# Nanobody design against a nuclear transport factor 2 family protein

The target was a nuclear transport factor 2 family protein from Alphaproteobacteria.

Target sequence: MRAEEYEARLRDAMLRGAVTELDELLSDDLIFTNQDGMRLSKSDDLAAHASGMLKIHTLDNCGAPEFRHLADATVVRIETEVTGSFDGQPFSGFFAYTRIWHREDERWKIIAGHCSPVTSGR

Starting nanobody, numbered sequentially along the chain: QVKLEESGGGLVQAGGSLRLSCAASGSVGYISLLGWFRQAPGKEREFVADINRQSGSTYYADSVKGRFTIYRDNYKNTVYLQMNSLKPEDTAVYYCNARIPFYNVQYWGQGTQVTVSS

Predicted complex (target, then binder):
């Protein structure tokens, strides 16, 4: 698996709000815990993009991503700086993600993730 | 967008009680946490209490545990803060706060004054 390429596809899809591409990259069984400890489903994420409520303007990696490769999974840890808007309200911050890409047939999908704020917004 | 309107502040003697209300309107379906912060004169804004929308769990600052109770009306986007055994150090402007599940997006109310006299 070329984790850098999949992470780049994810970043591009988020920046474009590309729901079809996000749908391909996210497992239907996604378990995601957000920065407030709340679960978000795949459908919650897709709906925010599809409705236009969530718009991401910039999404920049802070340093090099970390990868741990397993047989059918790759663990990614990455820090990002984001700017965007939600329902017309601008936001910006720094966030750390852990994502697990899992092989499903001939494709790799994110099956789990967690987001925490870092020094951003403090 | 989310709009938050507080009410219920006022003047009360130490040992007394007040109930604050915060009505949320607008895009309220996206709210993940709804709760209260306060800011005393010359101090930074501090967390008081909130309710997690998914779990229904409540969380309190240590300074108010056992005296304050946060709760929500299930069919209205209104949160209440019942404040019992009030102390002069509880004197502050109390702000309603709503957090959205994406990127720490949050909204603030205009604030309501609570004054506790000795």
């Amino acid at each position: 698996m070329r984790a850098e390429e999949y992470e780049a596809r994810l970043r591009d899809a988020m920046l474009r709000g590309a729901v079809t591409e996000l749908d391909e990259l996210l497992s239907d069984d996604l378990i995601f815990t957000n920065q407030d400890g709340m679960r978000l489903s795949k459908s919650d994420d897709l709906a925010a993009h599809a409705s236009g409520m969530l718009k991401i303007h910039t999404l920049d990696n802070c340093g090099a991503p970390e990868f741990r490769h397993l047989a059918d999974a790759t663990v990614v840890r990455i820090e990002t700086e984001v700017t965007g808007s939600f329902d017309g309200q601008p936001f910006s911050g720094f966030f750390a993600y852990t994502r697990i890409w899992h092989r499903e047939d001939e494709r790799w999908k994110i099956i789990a993730g967690h987001c925490s704020p870092v020094t951003s917004g403090r | 967008q989310v709009k938050l309107e507080e009410s219920g502040g006022g003047l009360v003697q130490a040992g007394g009680s007040l109930r604050l209300s915060c009505a949320a309107s607008g895009s309220v379906g996206y709210i993940s946490l709804l709760g209260w912060f306060r800011q005393a004169p010359g101090k930074e804004r501090e967390f008081v209490a909130d309710i997690n929308r998914q779990s229904g769990s409540t969380y309190y600052a240590d300074s108010v545990k056992g005296r304050f109770t946060i709760y929500r009306d299930n069919y209205k986007n209104t949160v209440y803060l019942q404040m019992n055994s009030l102390k002069p150090e509880d004197t502050a402007v109390y702000y309603c706060n709503a957090r959205i599940p994406f990127y720490n997006v949050q909204y603030w109310g205009q604030g309501t004054q609570v004054t506790v006299s000795s």

All structures and outcomes here came from computational prediction and were not tested by experiment.

## The CDR1 and CDR3 loops

The first design, Y30H/P101R/F102K, was predicted to bind far worse than the parent sequence, meaning the best design so far, and was discarded. In the parent, binder Tyr30 in CDR1 lay against target Met53 and Phe86. In CDR3, Pro101 touched target Leu40 and hydrogen-bonded through its backbone to Asn34 and Gln35, while Phe102 nestled among target Leu40, Ala48, Leu54 and Phe86. The variant could not be placed reliably, possibly because burying charges on this nonpolar surface was costly.

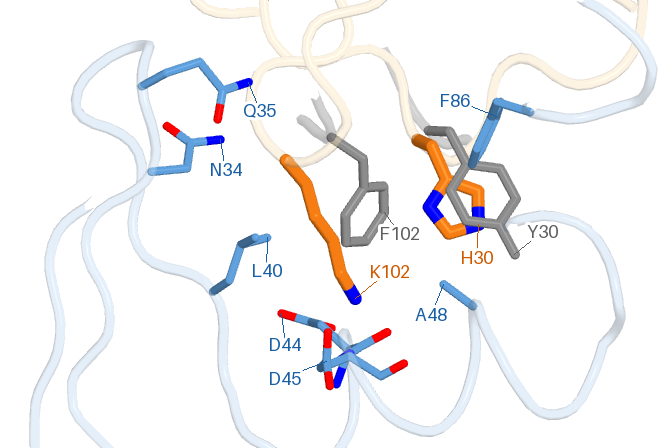
F102K and Y30H overlaid on the parent's pose near target Leu40, Ala48 and Phe86, with old side chains gray, new ones orange and target residues blue. In every panel, a dashed line is a polar contact in that particular model; the discussion ignores those that don't recur across predictions.

Y107K was predicted to bind worse, so the parent sequence stayed. Late in CDR3, the tyrosine had rested on target Gln89, and the lysine made a hydrogen bond to it instead. Target Asp87 also traded a hydrogen bond with binder Ser27 for one with the backbone of binder Val2. These exchanges offered no clear explanation for the decline.

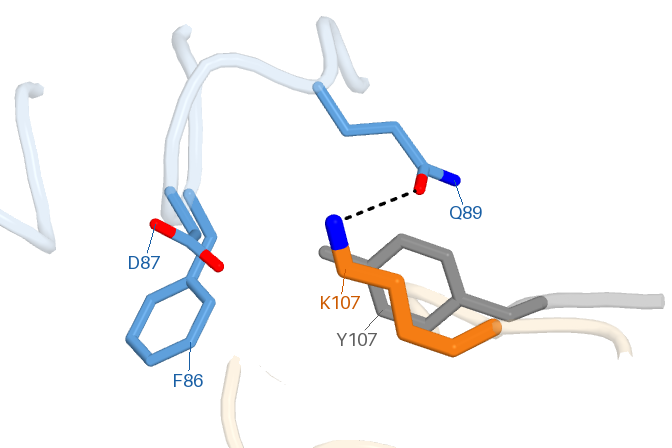
Y107K beside target Phe86, Asp87 and Gln89.

With S27N/S32I/R53T, predicted binding was much worse, and the swaps were dropped. In CDR1, Asn27 kept the serine's hydrogen bond to target Asp87 and added contact with Met53, while Ile32 reached target Asp36 as well as Met38. Binder position 53 in CDR2 had no lasting contact before or after. Binder Asn104 left target Phe95, but the contacts hardly accounted for so large a fall.

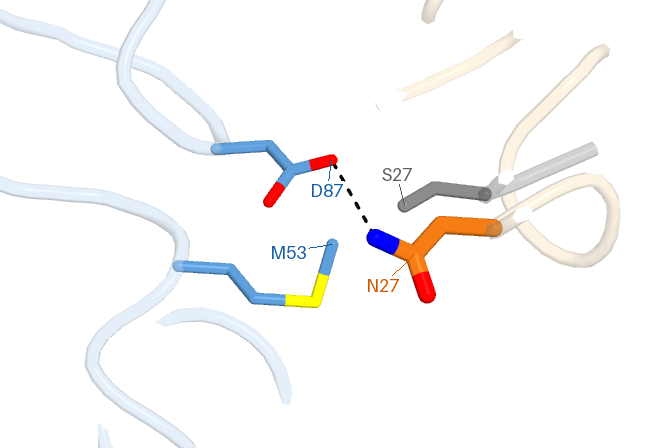
S27N with target Met53 and Asp87.

Y30F/Y103F/Y107Q was also predicted to bind worse and was set aside. Binder Phe30 added target Ala47 and Ala48 to the tyrosine's partners. Phe103 kept the hydrophobic pocket that Tyr103 had occupied, formed by target Leu54, Ile56, Val82, Phe91 and Phe95, and gained a backbone hydrogen bond to Gln35. Binder Gln107 only grazed target Gln89. Losing that packing or either of the other tyrosines' hydroxyls may have mattered, but the effects could not be separated.

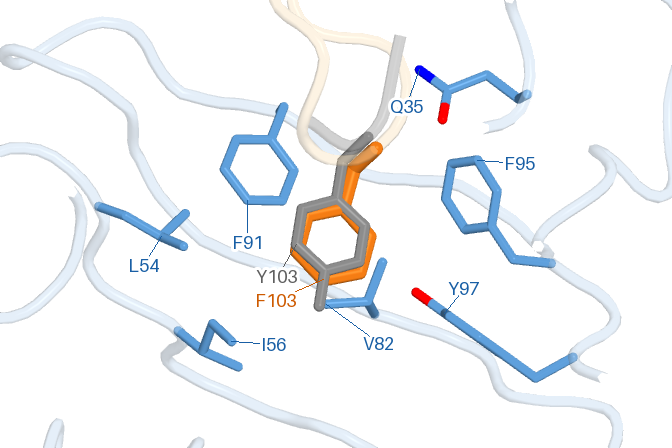
Y103F among target Gln35, Leu54, Ile56, Val82, Phe91, Phe95 and Tyr97.

The single swap I100F was predicted to bind far worse and was not kept. The binder's new ring lay against target Phe86, as the isoleucine had. Binder Tyr107 gained a hydrogen bond to target Gln89, and binder Gln1 stopped packing against target Asp87. Such small changes left the result unexplained.

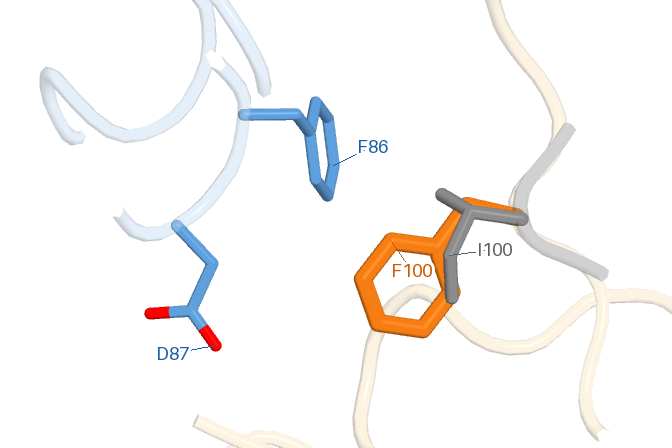
I100F next to target Phe86 and Asp87.

## Contacts around target Asn34 to Leu40

For L33N/Q54L/I100L/P101Y, the prediction was far worse binding, and the parent sequence remained. Binder Leu33 had touched target Asp36, and binder Gln54 in CDR2 had lain along target Met38 and Arg39, hydrogen-bonding to the latter's backbone. A leucine side chain could not make that bond, and tyrosine might have crowded the site of binder Pro101. With no dependable model of the complex, neither idea could be checked.

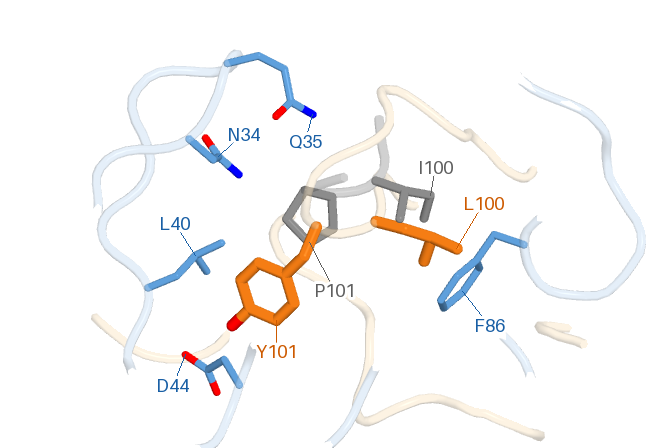
P101Y and I100L near target Asn34, Gln35, Leu40 and Phe86.

L33P was predicted to bind far worse by itself and was rejected. No trustworthy arrangement emerged to show what replaced the leucine's contact with target Asp36. Proline lacks a backbone NH and restricts the chain's angles, so it may have distorted the end of CDR1.

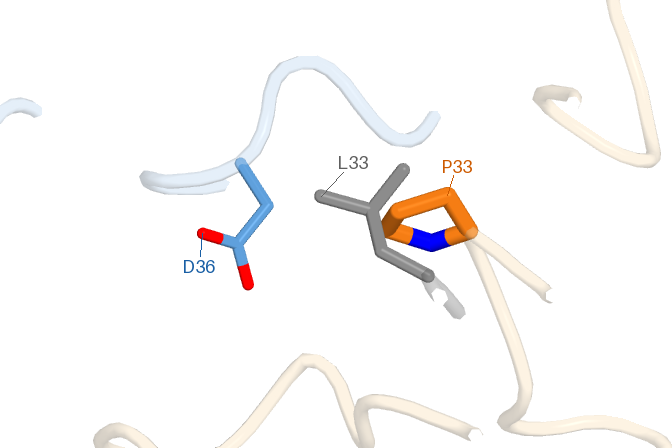
L33P beside target Asp36.

Y30D/R99S/F102W/Y107K gave much worse predicted binding and went no further. Its docking was uncertain, but the swaps removed the salt bridge from binder Arg99 to target Asp36 and the tyrosine on target Gln89. They also put a charge where binder Tyr30 had met nonpolar side chains and enlarged the ring at binder position 102. Any of these could have contributed.

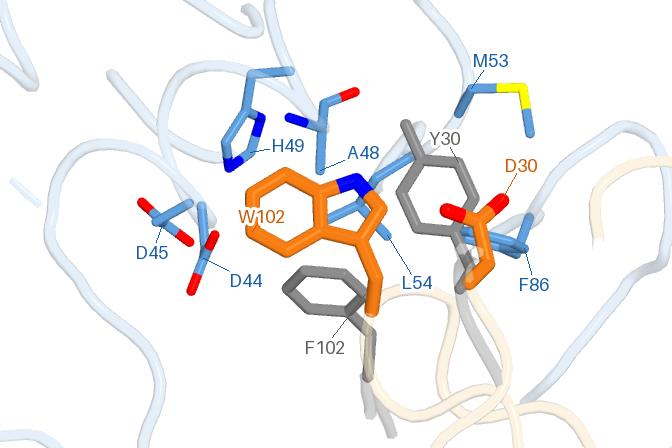
F102W and Y30D overlaid on the parent's pose near target Asp45, Ala48, Met53, Leu54 and Phe86.

## The aromatic surface around target Phe86, Phe91 and Phe95

S27G/S32A/V105I/Y107W was predicted to bind far worse, leaving the parent sequence in place. The CDR1 swaps removed the serine hydroxyls near target Asp87 and Met38. The others added bulk where binder Val105 had met target Phe86 and Phe91 and where Tyr107 had met target Gln89. Crowding was plausible, but the modelled complex was too uncertain to show it.

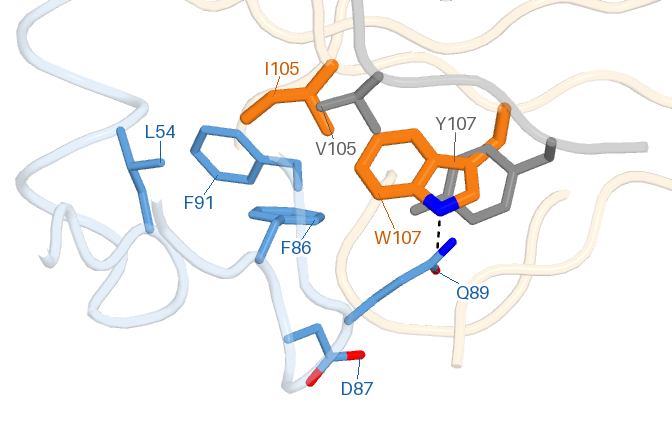
Y107W and V105I near target Phe86, Asp87, Gln89 and Phe91.

Predicted binding was likewise far worse for Y30I/L33N/Y103M/V105I, which was discarded without yielding a convincing complex. It took binder rings away from both the target's Met53 patch and its hydrophobic pocket. Isoleucine and methionine are nonpolar too, so shape may have mattered, although the swaps at binder positions 33 and 105 could equally have been responsible.

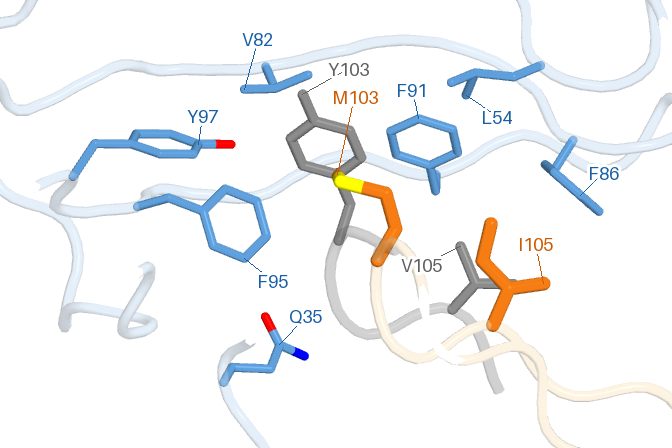
Y103M and V105I with target Leu54, Val82, Phe86, Phe91 and Phe95.

The design S32R/Y103W/N104I/Y107Q was predicted to bind much worse and was not retained. Binder Ser32, next to target Met38, became long and charged, Asn104 on target Phe95 became nonpolar, and the ring on target Gln89 disappeared. Tryptophan may also have been too large for the pocket around binder position 103. The new contacts could not be assigned with confidence.

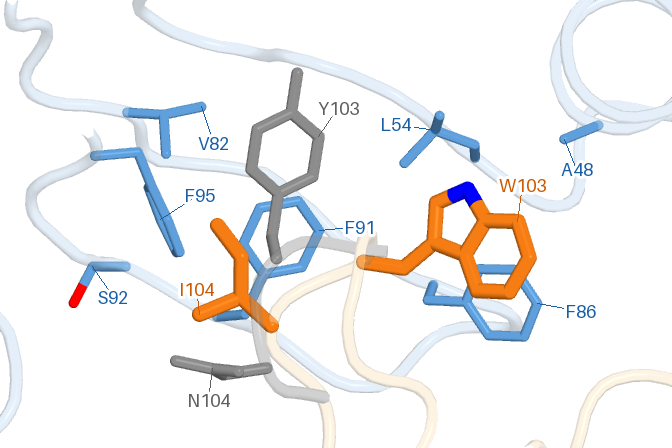
Y103W and N104I overlaid on the parent's pose near target Leu54, Val82, Phe91 and Phe95.

Q54W/I100D/N104F also left the parent sequence unchanged, with far worse predicted binding and no well-defined placement. Large rings replaced the binder's amides beside target Arg39 and Phe95. An aspartate replaced the isoleucine on target Phe86, and a carboxylate was probably a poor partner for that ring.

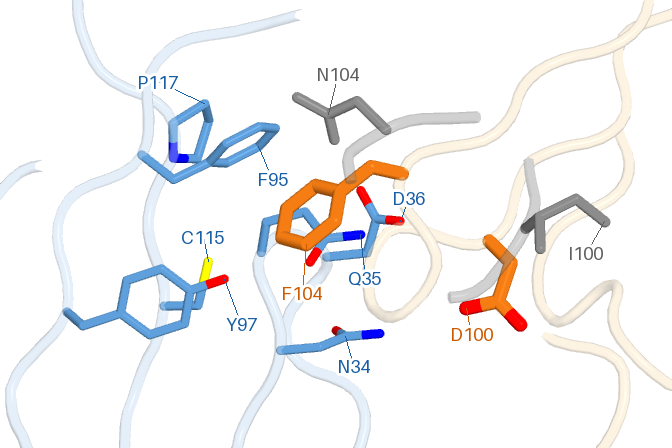
N104F and I100D overlaid on the parent's pose near target Gln35, Asp36, Phe95 and Tyr97.

Y30T/S32R/P101E/Y103K was predicted to bind far worse and was dropped. It shrank the binder's side chain on target Met53 and introduced charges at positions that had faced target Met38, Leu40 and the hydrophobic pocket. No reliable complex was obtained, perhaps because these charges would have had to shed water against nonpolar residues.

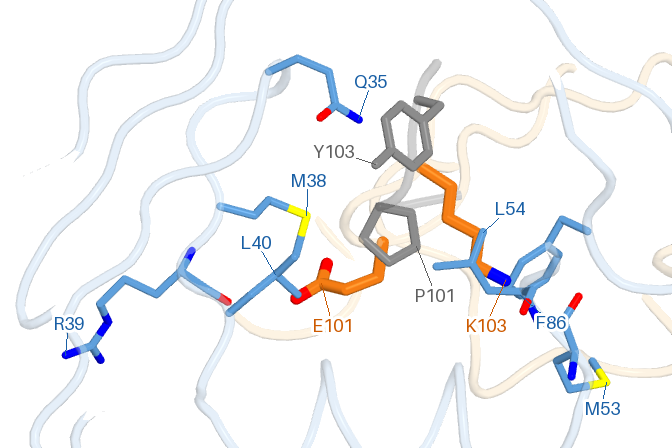
Y103K and P101E overlaid on the parent's pose near target Met38, Leu40, Leu54 and Phe86.

The conservative swap I100L was predicted to bind worse, so isoleucine stayed. Both side chains touched target Phe86, and the contacts revealed no cause. The two differ only in branching, which suggested that this binder position was sensitive to shape.

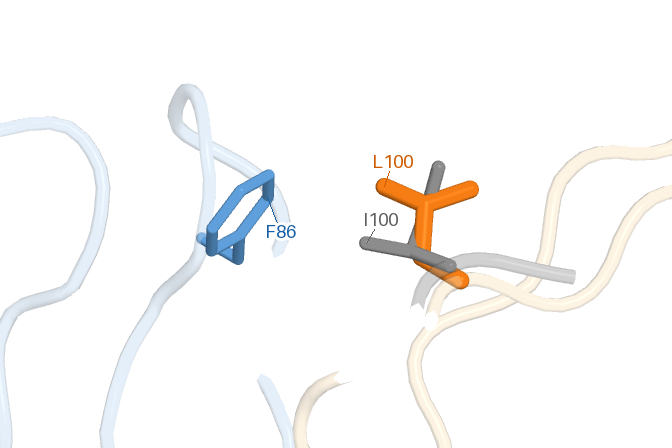
I100L against target Phe86.

For I100Y/P101Y/Y103L, binding was predicted to be far worse, and the design was set aside. It added bulky binder rings at the sites facing target Phe86 and Leu40 while removing the ring from the pocket. This may have left CDR3 crowded in one place and loose in another, though no credible structure was available to confirm it.

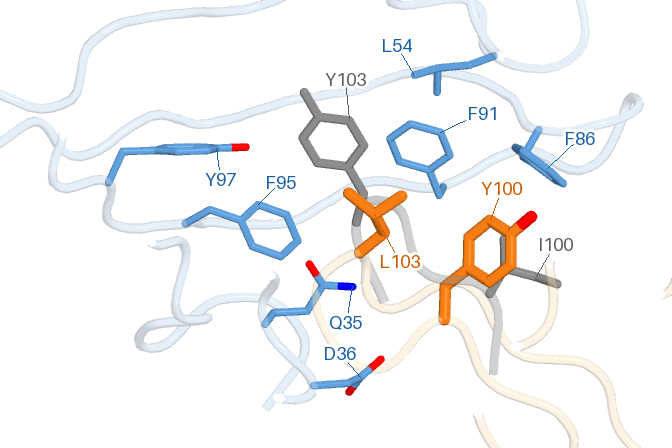
Y103L and I100Y overlaid on the parent's pose near target Leu54, Phe86, Phe91 and Phe95.

## The central loop and its polar margins

Y30F/L33I/I100F/P101I was predicted to bind better and became the parent sequence. Binder Phe30 spread beyond target Met53 and Phe86 to Ala47, Ala48 and Ser51, while Ile33 stayed on target Asp36. Binder Phe100 remained on target Phe86 and added a backbone hydrogen bond to Gln35. Ile101 preserved the proline's contacts and also reached target Met38.

Elsewhere, binder Asn52 bonded to the backbone of target Asp36, and binder Tyr107 replaced Ser27 as a hydrogen-bond partner of target Asp87. Since I100F alone had fared badly, its effect apparently depended on its neighbours. Replacing the adjacent proline may have let the loop accommodate the ring, but no single swap could be credited.

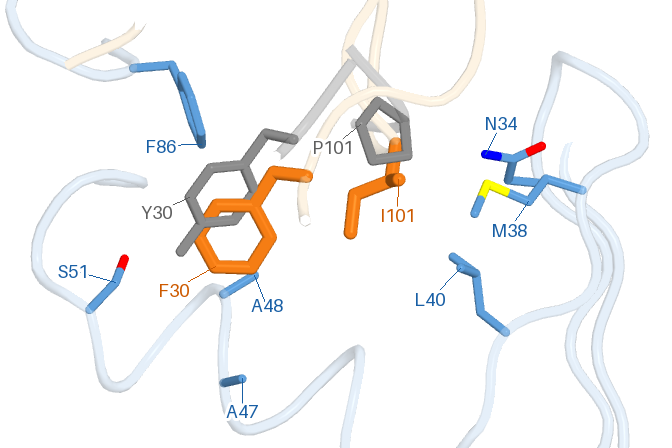
Y30F and P101I with target Asn34, Met38, Leu40, Ala47, Ala48, Ser51 and Phe86.

Made on this new parent, I33L/R99T/Y107P was predicted to bind far better and was carried forward. The restored binder Leu33 still touched target Asp36. Thr99 gave up the arginine's salt bridge and only brushed target Gln35 and Asp36, while Pro107 lost the tyrosine's bond to target Asp87 and scarcely met Gln89. Binder Ile101 also lost its backbone bond to target Gln35.

The gains lay elsewhere in CDR3: Tyr103 hydrogen-bonded to target Tyr97, Phe100 reached target Asp87, and Val105 reached target Gln89. Smaller side chains at both ends may have allowed the loop to settle more closely, although the swaps were not tested separately.

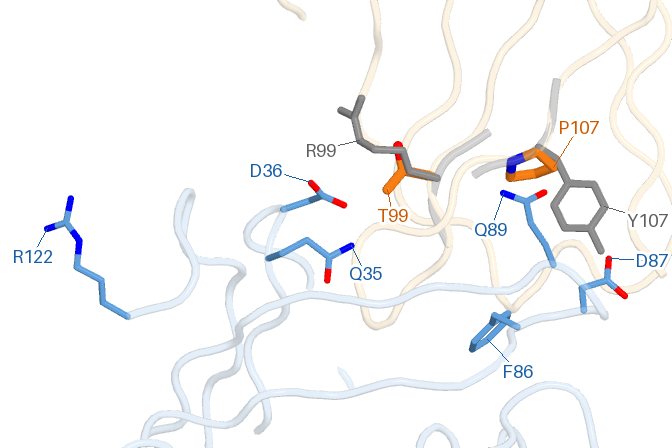
Y107P and R99T near target Gln35, Asp36, Asp87 and Gln89.

P107K was predicted to bind better still and gave the next parent sequence. Where proline had made little contact, the binder's lysine lay along target Gln89 and formed a salt bridge with Asp87. Binder Tyr103 now packed against target Tyr97 and Asn104 against target Gln35, while binder Ser32 lost packing on target Asp36 and Gln106 lost a backbone bond to target Gln89. The salt bridge probably helped. It had not appeared in the earlier Y107K design, suggesting that lysine's value depended on the surrounding loop.

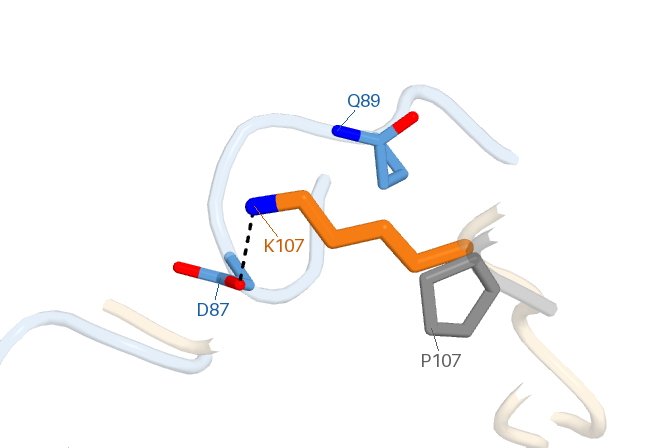
P107K with target Asp87 and Gln89.

F100P was predicted to bind far worse and was not adopted. The binder's proline retained the backbone bond to target Gln35 and contact with Phe86, but no longer reached Asp87. Binder Asn104 left target Gln35, although Ile101 and Phe102 gained contacts with target Met38 and Leu54, respectively. The smaller, backbone-restricting residue may have fitted this version of the loop less well.

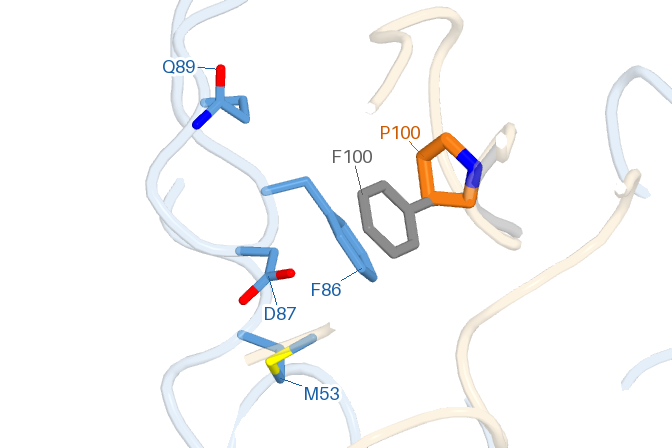
F100P near target Met53, Phe86, Asp87 and Gln89.

## The interface as a whole

The best design overall carried Y30F/R99T/I100F/P101I/Y107K relative to the start. It was predicted to bind far better than the starting nanobody, and its interface was modelled with confidence.

Final sequence: QVKLEESGGGLVQAGGSLRLSCAASGSVGFISLLGWFRQAPGKEREFVADINRQSGSTYYADSVKGRFTIYRDNYKNTVYLQMNSLKPEDTAVYYCNATFIFYNVQKWGQGTQVTVSS

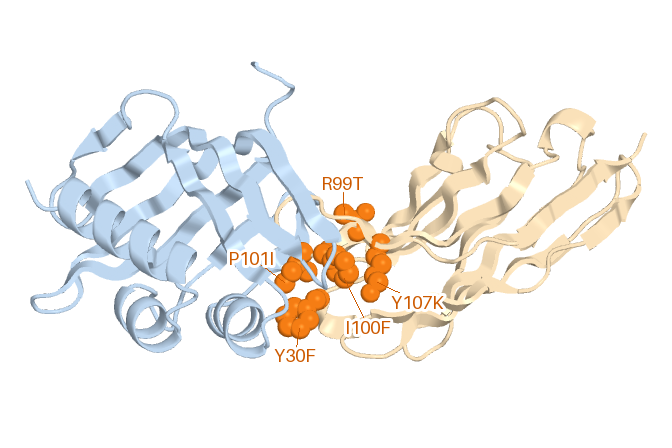
The whole final complex, with the target pale blue, the binder pale orange and the side chains that differ from the start shown as orange spheres.

The predictions favored a binder with a hydrophobic CDR3 wrapped around target Phe86, which was contacted by binder Phe100, Ile101, Phe102 and Val105, along with Phe30 from CDR1. Aromatic rings appeared to suit binder position 30, against target Ala47, Ala48 and Met53, and position 102, against target Phe32, Leu40 and Ala48. Binder Tyr103 offered both a ring for the pocket and a hydrogen bond to target Tyr97. Every design that replaced residue 102 or 103 was predicted to bind worse, though always with other swaps present.

Around this core, the favored design used backbone hydrogen bonds from binder positions 100 and 101 to target Gln35 and Asn34. Polar side chains at binder positions 32, 52 and 54 bonded to the stretch from target Asn34 to Arg39. With threonine at binder position 99, the salt bridge to target Asp36 proved dispensable, while a lysine at 107 paired with target Asp87 in the remodelled loop.

The predictions argued against proline at binder positions 33 and 100 and, less directly, against charges at 30 and 100 through 103. They also favored judging neighbouring swaps together, since Phe100 and Lys107 each lowered predicted binding when introduced alone into the starting nanobody, yet both belonged to the best design.